The target was a four helix bundle protein from *Niastella vici*.

Target sequence: MSINTFLDLEVYQLAHKFAMKIFEITHRFPPEEKYSLTDQIRRSSRSIAVNTAEGWGKRLYVGNFKRHLVDGMGSLEESKSWLLFAKDCNYIAIDIYNQLFAEAEVLGSKLRRLYDNWKDFNT

Starting nanobody, numbered sequentially: EVQLVESGGGLVQAGGSLRLSCAASGFTFSIYTMYWYRQAPGKEREWVAAIDSDGGTTYADSVKGRFTISRDNSKNTVYLQMNSLKPEDTAVYYCNVDVLISRVYWRDYWGQGTQVTVSS

Predicted starting complex, target first:
């Protein structure tokens, strides 16, 4: 597979999908969460994809790329915490929580592997 | 047309092993993350394992160390090797993929499932 832009990265595609699913499910959250849980989880989930794209743009500098990947991993963990609140407050069904959790785990694993393997382009 | 067909289920004694297969068609298999889920009677469907396009794997805590997901892109097939099976693993096992059908629209596809029954 040819990787020419950040759009070609599976990690970006998975992060974008995750953020879009978060956007869809939060549409039905209670209005009192609009400026709290809803706002926070939308921001943190989108940040995963954005950090992947920014890191890709800086990829010639290994330290800069990896810093953005770490920021993306942090935003992913924040999103997982907000998802747990959404489940515990009964804003999402358990089966929806389980699917989003699975996607978050896959995304986290892919971010970690990209972080670990990036050095291979030094030669 | 996207199709996912699971096979390899059956009845097995506790402590035994089974290998599930999911034959995929109708999409570019090699670029998508493939998932296994399972559903026990009267319970919600739960995630089991996933394998991404690079072969990276992730597992639910309940199956780590016992189950191994793998893929063969030349055969458009994903596998689930299940070892040290327990009665709690009794469920219908489903293969799953999200396919990007347009610029931002993903569509969820599921197989028909294969029954795994673990006797004590």
């Amino acid at each position: 597979m040819s990787i020419n832009t950040f759009l070609d990265l599976e990690v970006y595609q998975l992060a974008h999908k995750f953020a879009m699913k978060i956007f869809e499910i939060t549409h039905r959250f209670p209005p009192e969460e609009k400026y709290s849980l809803t706002d926070q989880i939308r921001r943190s989930s989108r940040s995963i994809a954005v950090n992947t794209a920014e890191g890709w743009g800086k990829r010639l500098y290994v330290g800069n790329f990896k810093r953005h990947l770490v920021d993306g991993m942090g935003s992913l963990e924040e999103s997982k915490s907000w998802l747990l609140f959404a489940k515990d407050c009964n804003y999402i069904a358990i089966d929806i929580y389980n699917q989003l959790f699975a996607e978050a785990e896959v995304l986290g694993s892919k971010l970690r592997r990209l972080y670990d393997n990036w050095k291979d382009f030094n030669t | 047309e996207v199709q996912l067909v699971e096979s390899g289920g059956g009845l097995v004694q506790a402590g035994g092993s089974l290998r599930l297969s999911c034959a995929a068609s109708g999409f570019t298999f090699s670029i998508y993350t493939m998932y296994w889920y399972r559903q026990a009677p009267g319970k919600e469907r739960e995630w089991v394992a996933a394998i991404d396009s690079d072969g990276g794997t992730t597992y639910a805590d309940s199956v780590k160390g016992r189950f191994t997901i793998s893929r063969d892109n030349s055969k458009n097939t994903v596998y689930l090797q299940m070892n040290s099976l327990k009665p709690e693993d009794t469920a219908v096992y489903y293969c799953n993929v999200d396919v990007l059908i347009s610029r931002v629209y993903w569509r969820d596809y599921w197989g028909q499932g294969t029954q795994v029954t673990v006797s004590s």

All structures and changes in binding described here were computed, and none was measured.

## Variant 1

Swapping binder Thr33 to Asn in CDR1 and Thr58 to Ile in CDR2 gave a large predicted loss. Thr33 had hydrogen-bonded to target Glu10, which Asn33 only grazed, and binder Ser53 lost its backbone bond to that glutamate. Position 58 moved its packing from target Val106 and Ser109 to Glu105 and Val106. Poorer bonding to Glu10 may have contributed.

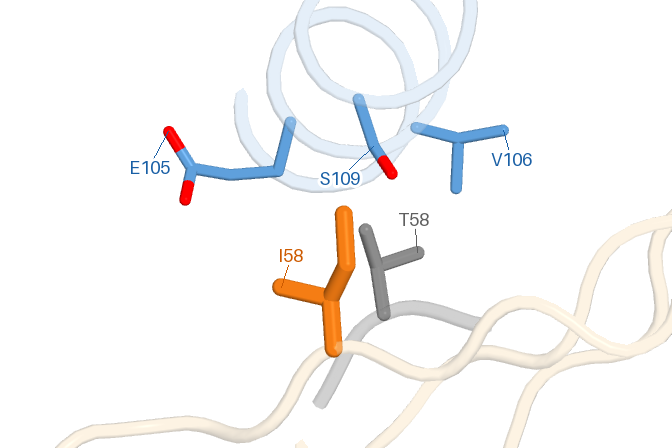
Thr58 to Ile, with the old side chain gray, the new one orange, and target Glu105, Val106 and Ser109 blue. In every panel, a dashed line is a polar contact in that particular model; some don't hold up in repeat predictions, and the text doesn't count them.

## Variant 2

Ser53 to Pro in CDR2 with Asp98 to His in CDR3 was predicted to weaken binding sharply. No reliable pose emerged. Proline lacks the donors with which Ser53 could bond to target Glu10, and histidine lacks the charge that paired Asp98 with target Lys17 and Lys21.

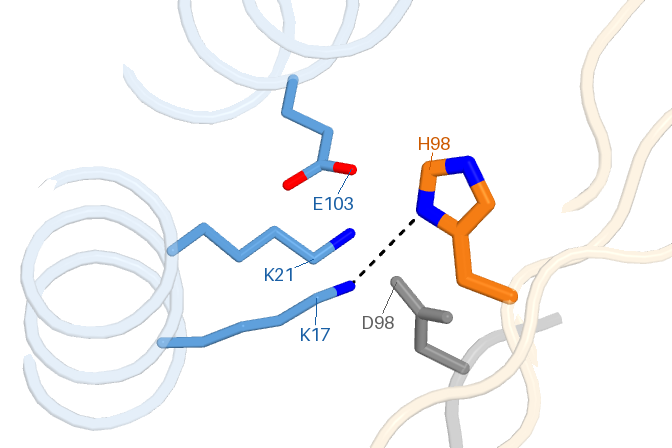
Asp98 to His, with target Lys17, Lys21 and Glu103.

## Variant 3

Changing Tyr32 to Phe in CDR1 and Thr57 to His in CDR2 was expected to hurt. Neither aromatic residue at 32 engaged the target steadily, and His57 gave up only glancing contacts with target Ser109 and Arg113, so the contacts offered little explanation.

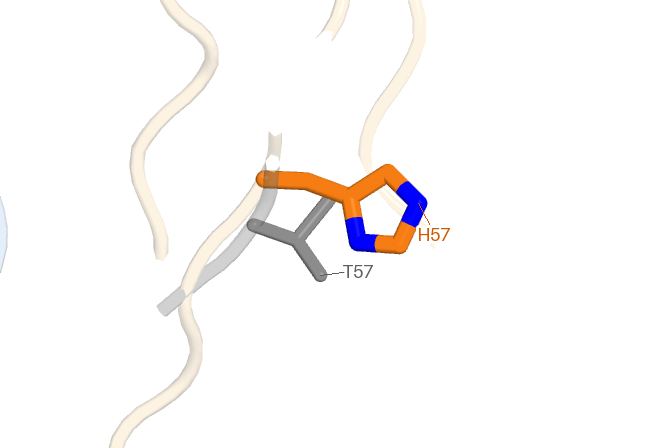
Thr57 to His, with no target residue close enough to draw.

## Variant 4

A large predicted loss followed from Thr33 to Ile together with Trp106 to Tyr in CDR3. The binder could not be placed with confidence. Isoleucine has no hydroxyl to offer target Glu10, and tyrosine has a smaller ring surface to lay against target Lys17. Either could have mattered.

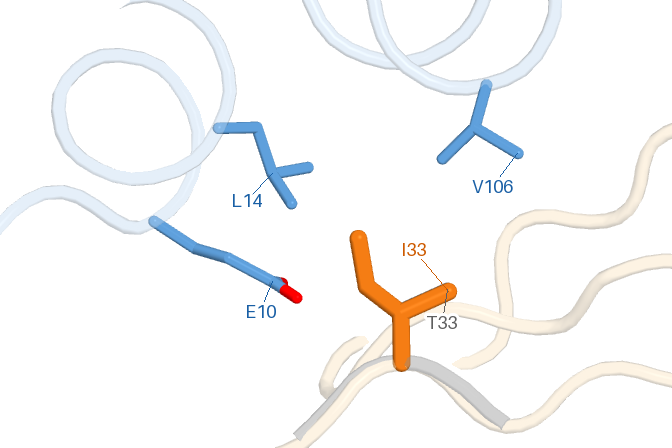
Thr33 to Ile, laid onto the earlier pose, with target Glu10, Leu14 and Val106.

## Variant 5

Two CDR2 swaps, Ser53 to Thr and Thr58 to Val, produced a predicted gain. Thr53 kept a hydrogen bond to target Glu10, while Val58 left target Ser109 to sit against Glu105 and Val106. Binder Thr33 traded its Glu10 bond for packing on target Val106, and binder Tyr35 and Glu44 reached target Ala102 and Ile94, respectively. Broader nonpolar contact along this helix plausibly helped. This became the best design so far.

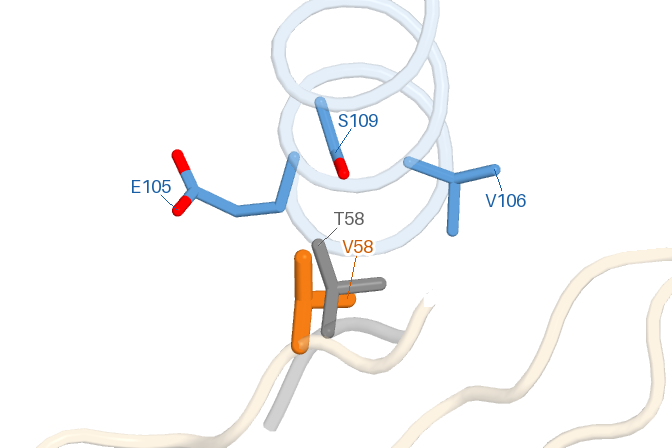
Thr58 to Val, with target Glu105, Val106 and Ser109.

## Variant 6

Asp98 to Tyr with Trp106 to Ser was expected to hurt badly. The binder adopted a different pose, in which Tyr98 hydrogen-bonded to target His16 and lay against His16 and Lys17. This apparently could not compensate for losing both the aspartate's salt bridges and the tryptophan's packing on Lys17.

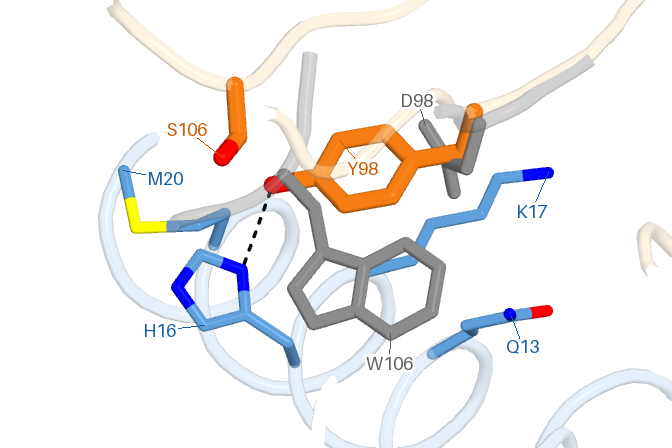
Asp98 to Tyr and Trp106 to Ser, the old binder laid onto the new pose, with target Gln13, His16, Lys17 and Met20.

## Variant 7

Together, Thr53 to Ile, Asp54 to Gly and Trp106 to Tyr were predicted to weaken binding. Ile53 still bonded to target Glu10 through the backbone, and Tyr106 still rested on target Lys17. Gly54, however, gave up CDR2 salt bridges to target Lys110 and Arg113, a likely cost.

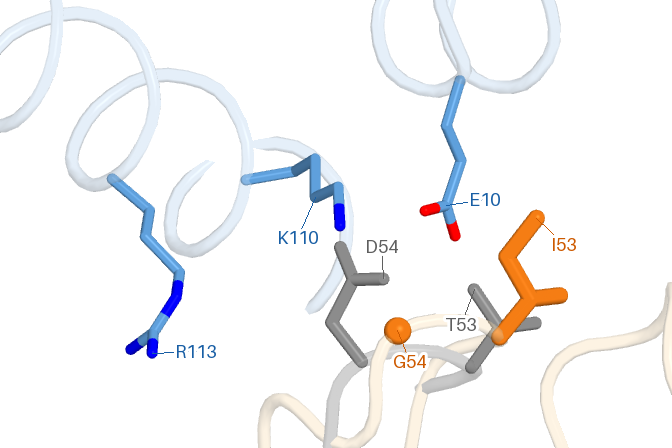
Asp54 to Gly and Thr53 to Ile, with target Glu10, Lys110 and Arg113.

## Variant 8

In CDR2, Asp52 to Gly and Gly56 to Leu brought a large predicted loss and left the pose uncertain. Asp52 had lain against target Lys110 and paired with Arg113, roles that need a side chain. Leucine may also have crowded a turn that passed close to Arg113.

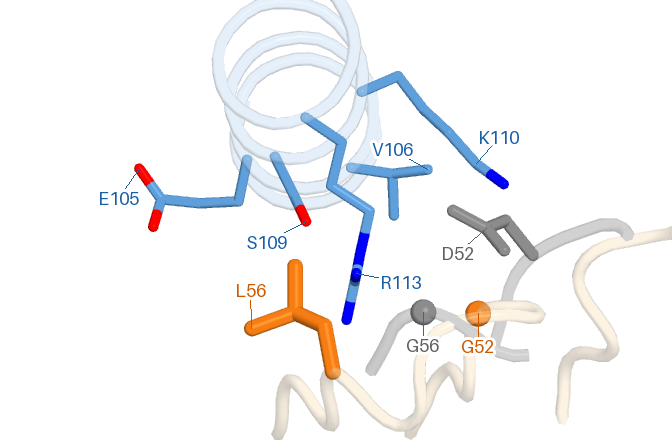
Asp52 to Gly and Gly56 to Leu, with target Glu105, Val106, Ser109, Lys110 and Arg113.

## Variant 9

Binding was predicted to weaken greatly with Thr53 to Ser, Asp54 to Glu and Trp106 to Met. No dependable complex was modelled. Serine had been accommodated in the starting design, which cast more suspicion on the longer acid near target Lys110 and Arg113, or on removing the ring from target Lys17.

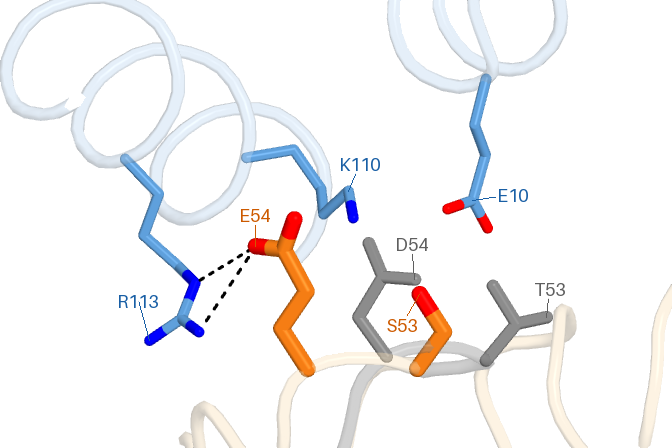
Asp54 to Glu and Thr53 to Ser, with target Glu10, Lys110 and Arg113.

## Variant 10

Val58 to Glu with Trp106 to Pro was expected to hurt severely. Without a trustworthy pose, only the old contacts suggested why: glutamate would put a negative charge beside target Glu105, while proline would remove the ring from target Lys17 and constrain the CDR3 backbone.

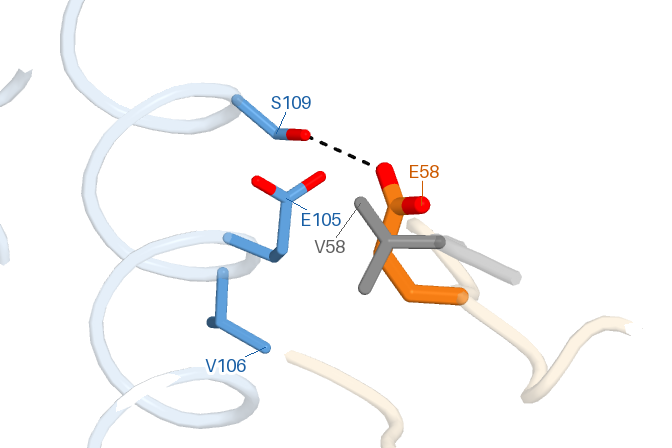
Val58 to Glu, with target Glu105, Val106 and Ser109.

## Variant 11

For Tyr35 to Val in CDR1 with Asp98 to Glu, the predicted loss was large. Glu98 retained the salt bridges to target Lys17 and Lys21, but the short Val35 no longer reached target Ala102 and Val106, and the pose shifted. The missing aromatic packing seemed the likelier cause.

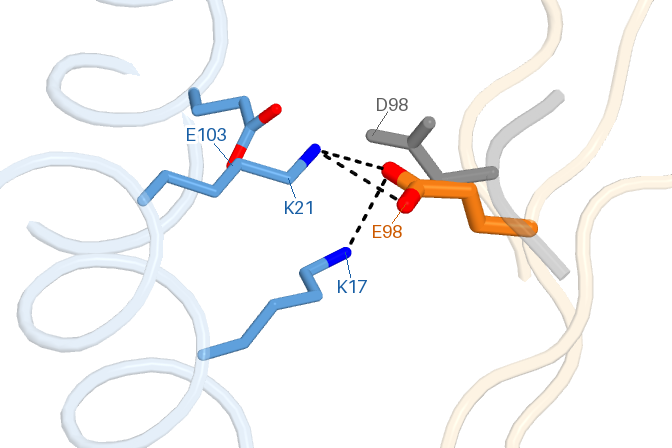
Asp98 to Glu, with target Lys17, Lys21 and Glu103.

## Variant 12

Asp52 to Arg, combined with Asp108 to Ser in CDR3, was predicted to weaken binding substantially, and no convincing pose was found. Arginine would face the like charges of target Lys110 and Arg113, and serine may have lost the hydrogen bond from Asp108 to target Gln99.

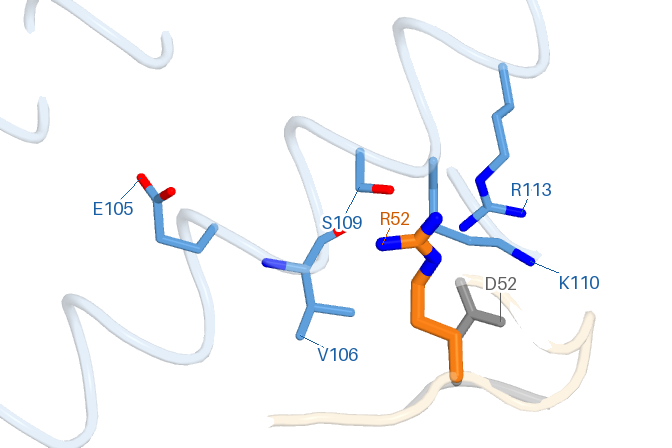
Asp52 to Arg, laid onto the earlier pose, with target Glu105, Val106, Ser109, Lys110 and Arg113.

## Variant 13

Tyr32 to Asn in CDR1 and Val99 to Ile in CDR3 were together expected to help. Neither position contacted the target consistently before or after, although binder Trp106 gained packing on target Met20. An indirect effect on loop shape was possible. Both swaps were carried forward in the best design so far.

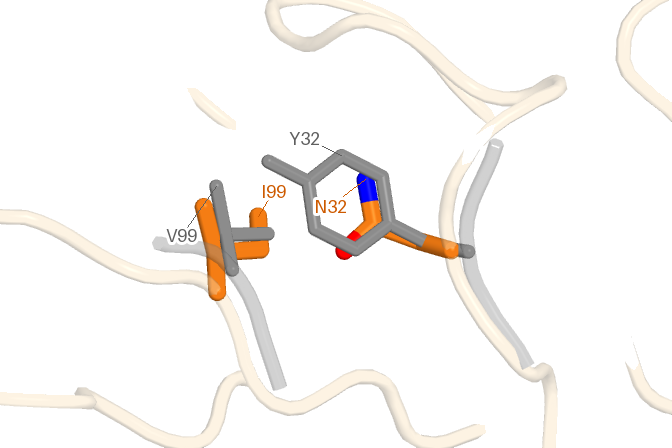
Tyr32 to Asn and Val99 to Ile, with no target residue close enough to draw.

## Variant 14

Combining Thr53 to Arg, Asp54 to Gly and Asp98 to Glu led to a large predicted loss, with no reliable pose. The CDR2 swaps removed a hydroxyl beside target Glu10 and an acid paired with target Lys110, perhaps leaving the loop too positive for that lysine.

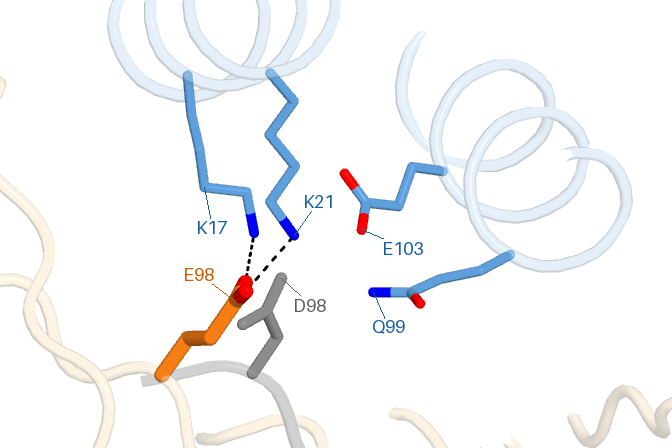
Asp98 to Glu, with target Lys17, Lys21, Gln99 and Glu103.

## Variant 15

Tyr35 to Phe, Asp54 to Asn and Val58 to Ile were predicted to weaken binding markedly. The binder's placement was unresolved. Neutral asparagine could not keep the salt bridge to target Lys110, but the missing hydroxyl at 35 or extra bulk at 58 might also have disturbed the fit around target Val106.

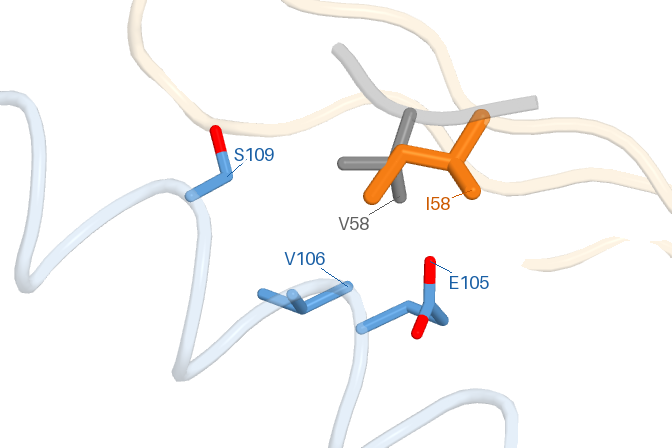
Val58 to Ile, with target Glu105, Val106 and Ser109.

## Variant 16

One swap in each CDR, Phe29 to Ser, Thr57 to Ala and Tyr105 to Val, yielded a predicted gain and all were kept. None of the new residues engaged the target steadily, and the old ones had at most brushed it. Elsewhere, binder Asn32 gained a hydrogen bond to target Glu10, and binder Arg103 met target Leu7 and formed a salt bridge with Asp8. Binder Asp98 lost its packing on target Lys17 and its bridge to Lys21, but escaped the like charge of Glu103. The loops may have settled differently.

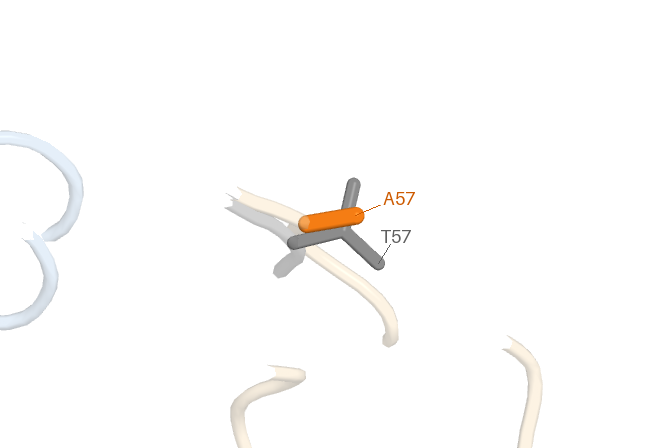
Thr57 to Ala, with no target residue close enough to draw.

## The final design

Variant 16 was the best overall, a large predicted gain over the start. It carried Phe29 to Ser, Tyr32 to Asn, Ser53 to Thr, Thr57 to Ala, Thr58 to Val, Val99 to Ile and Tyr105 to Val, and its interface was modelled confidently.

Final sequence: EVQLVESGGGLVQAGGSLRLSCAASGFTSSINTMYWYRQAPGKEREWVAAIDTDGGAVYADSVKGRFTISRDNSKNTVYLQMNSLKPEDTAVYYCNVDILISRVVWRDYWGQGTQVTVSS

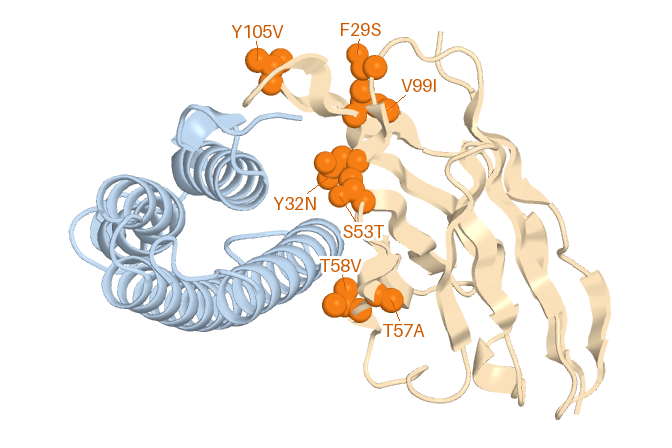
The final complex, with the target pale blue, the binder pale orange and side chains that differ from the start as orange spheres.

## What the target wants

No swap was tested alone, so preferences at single positions remain inferences. The predictions favored aromatic and compact side chains along the target helix bearing Ala102, Glu105 and Val106, supplied by binder Tyr35, Trp47, Thr33 and Val58. They favored aspartates at binder positions 52 and 54, facing target Lys110 and Arg113, and at 98, facing target Lys17. Neutral hydrogen-bonding residues, binder Asn32 and Thr53, suited target Glu10. In CDR3, Trp106 covered target Gln13, Leu14 and Lys17, and Arg103 paired with target Asp8.

The predictions disfavored every variant that replaced Thr33, Tyr35, Trp106 or one of those three aspartates, even conservatively, and those with isoleucine or glutamate at 58. They favored keeping this core, making small adjustments at 53 and 58, and varying loop positions with little direct contact.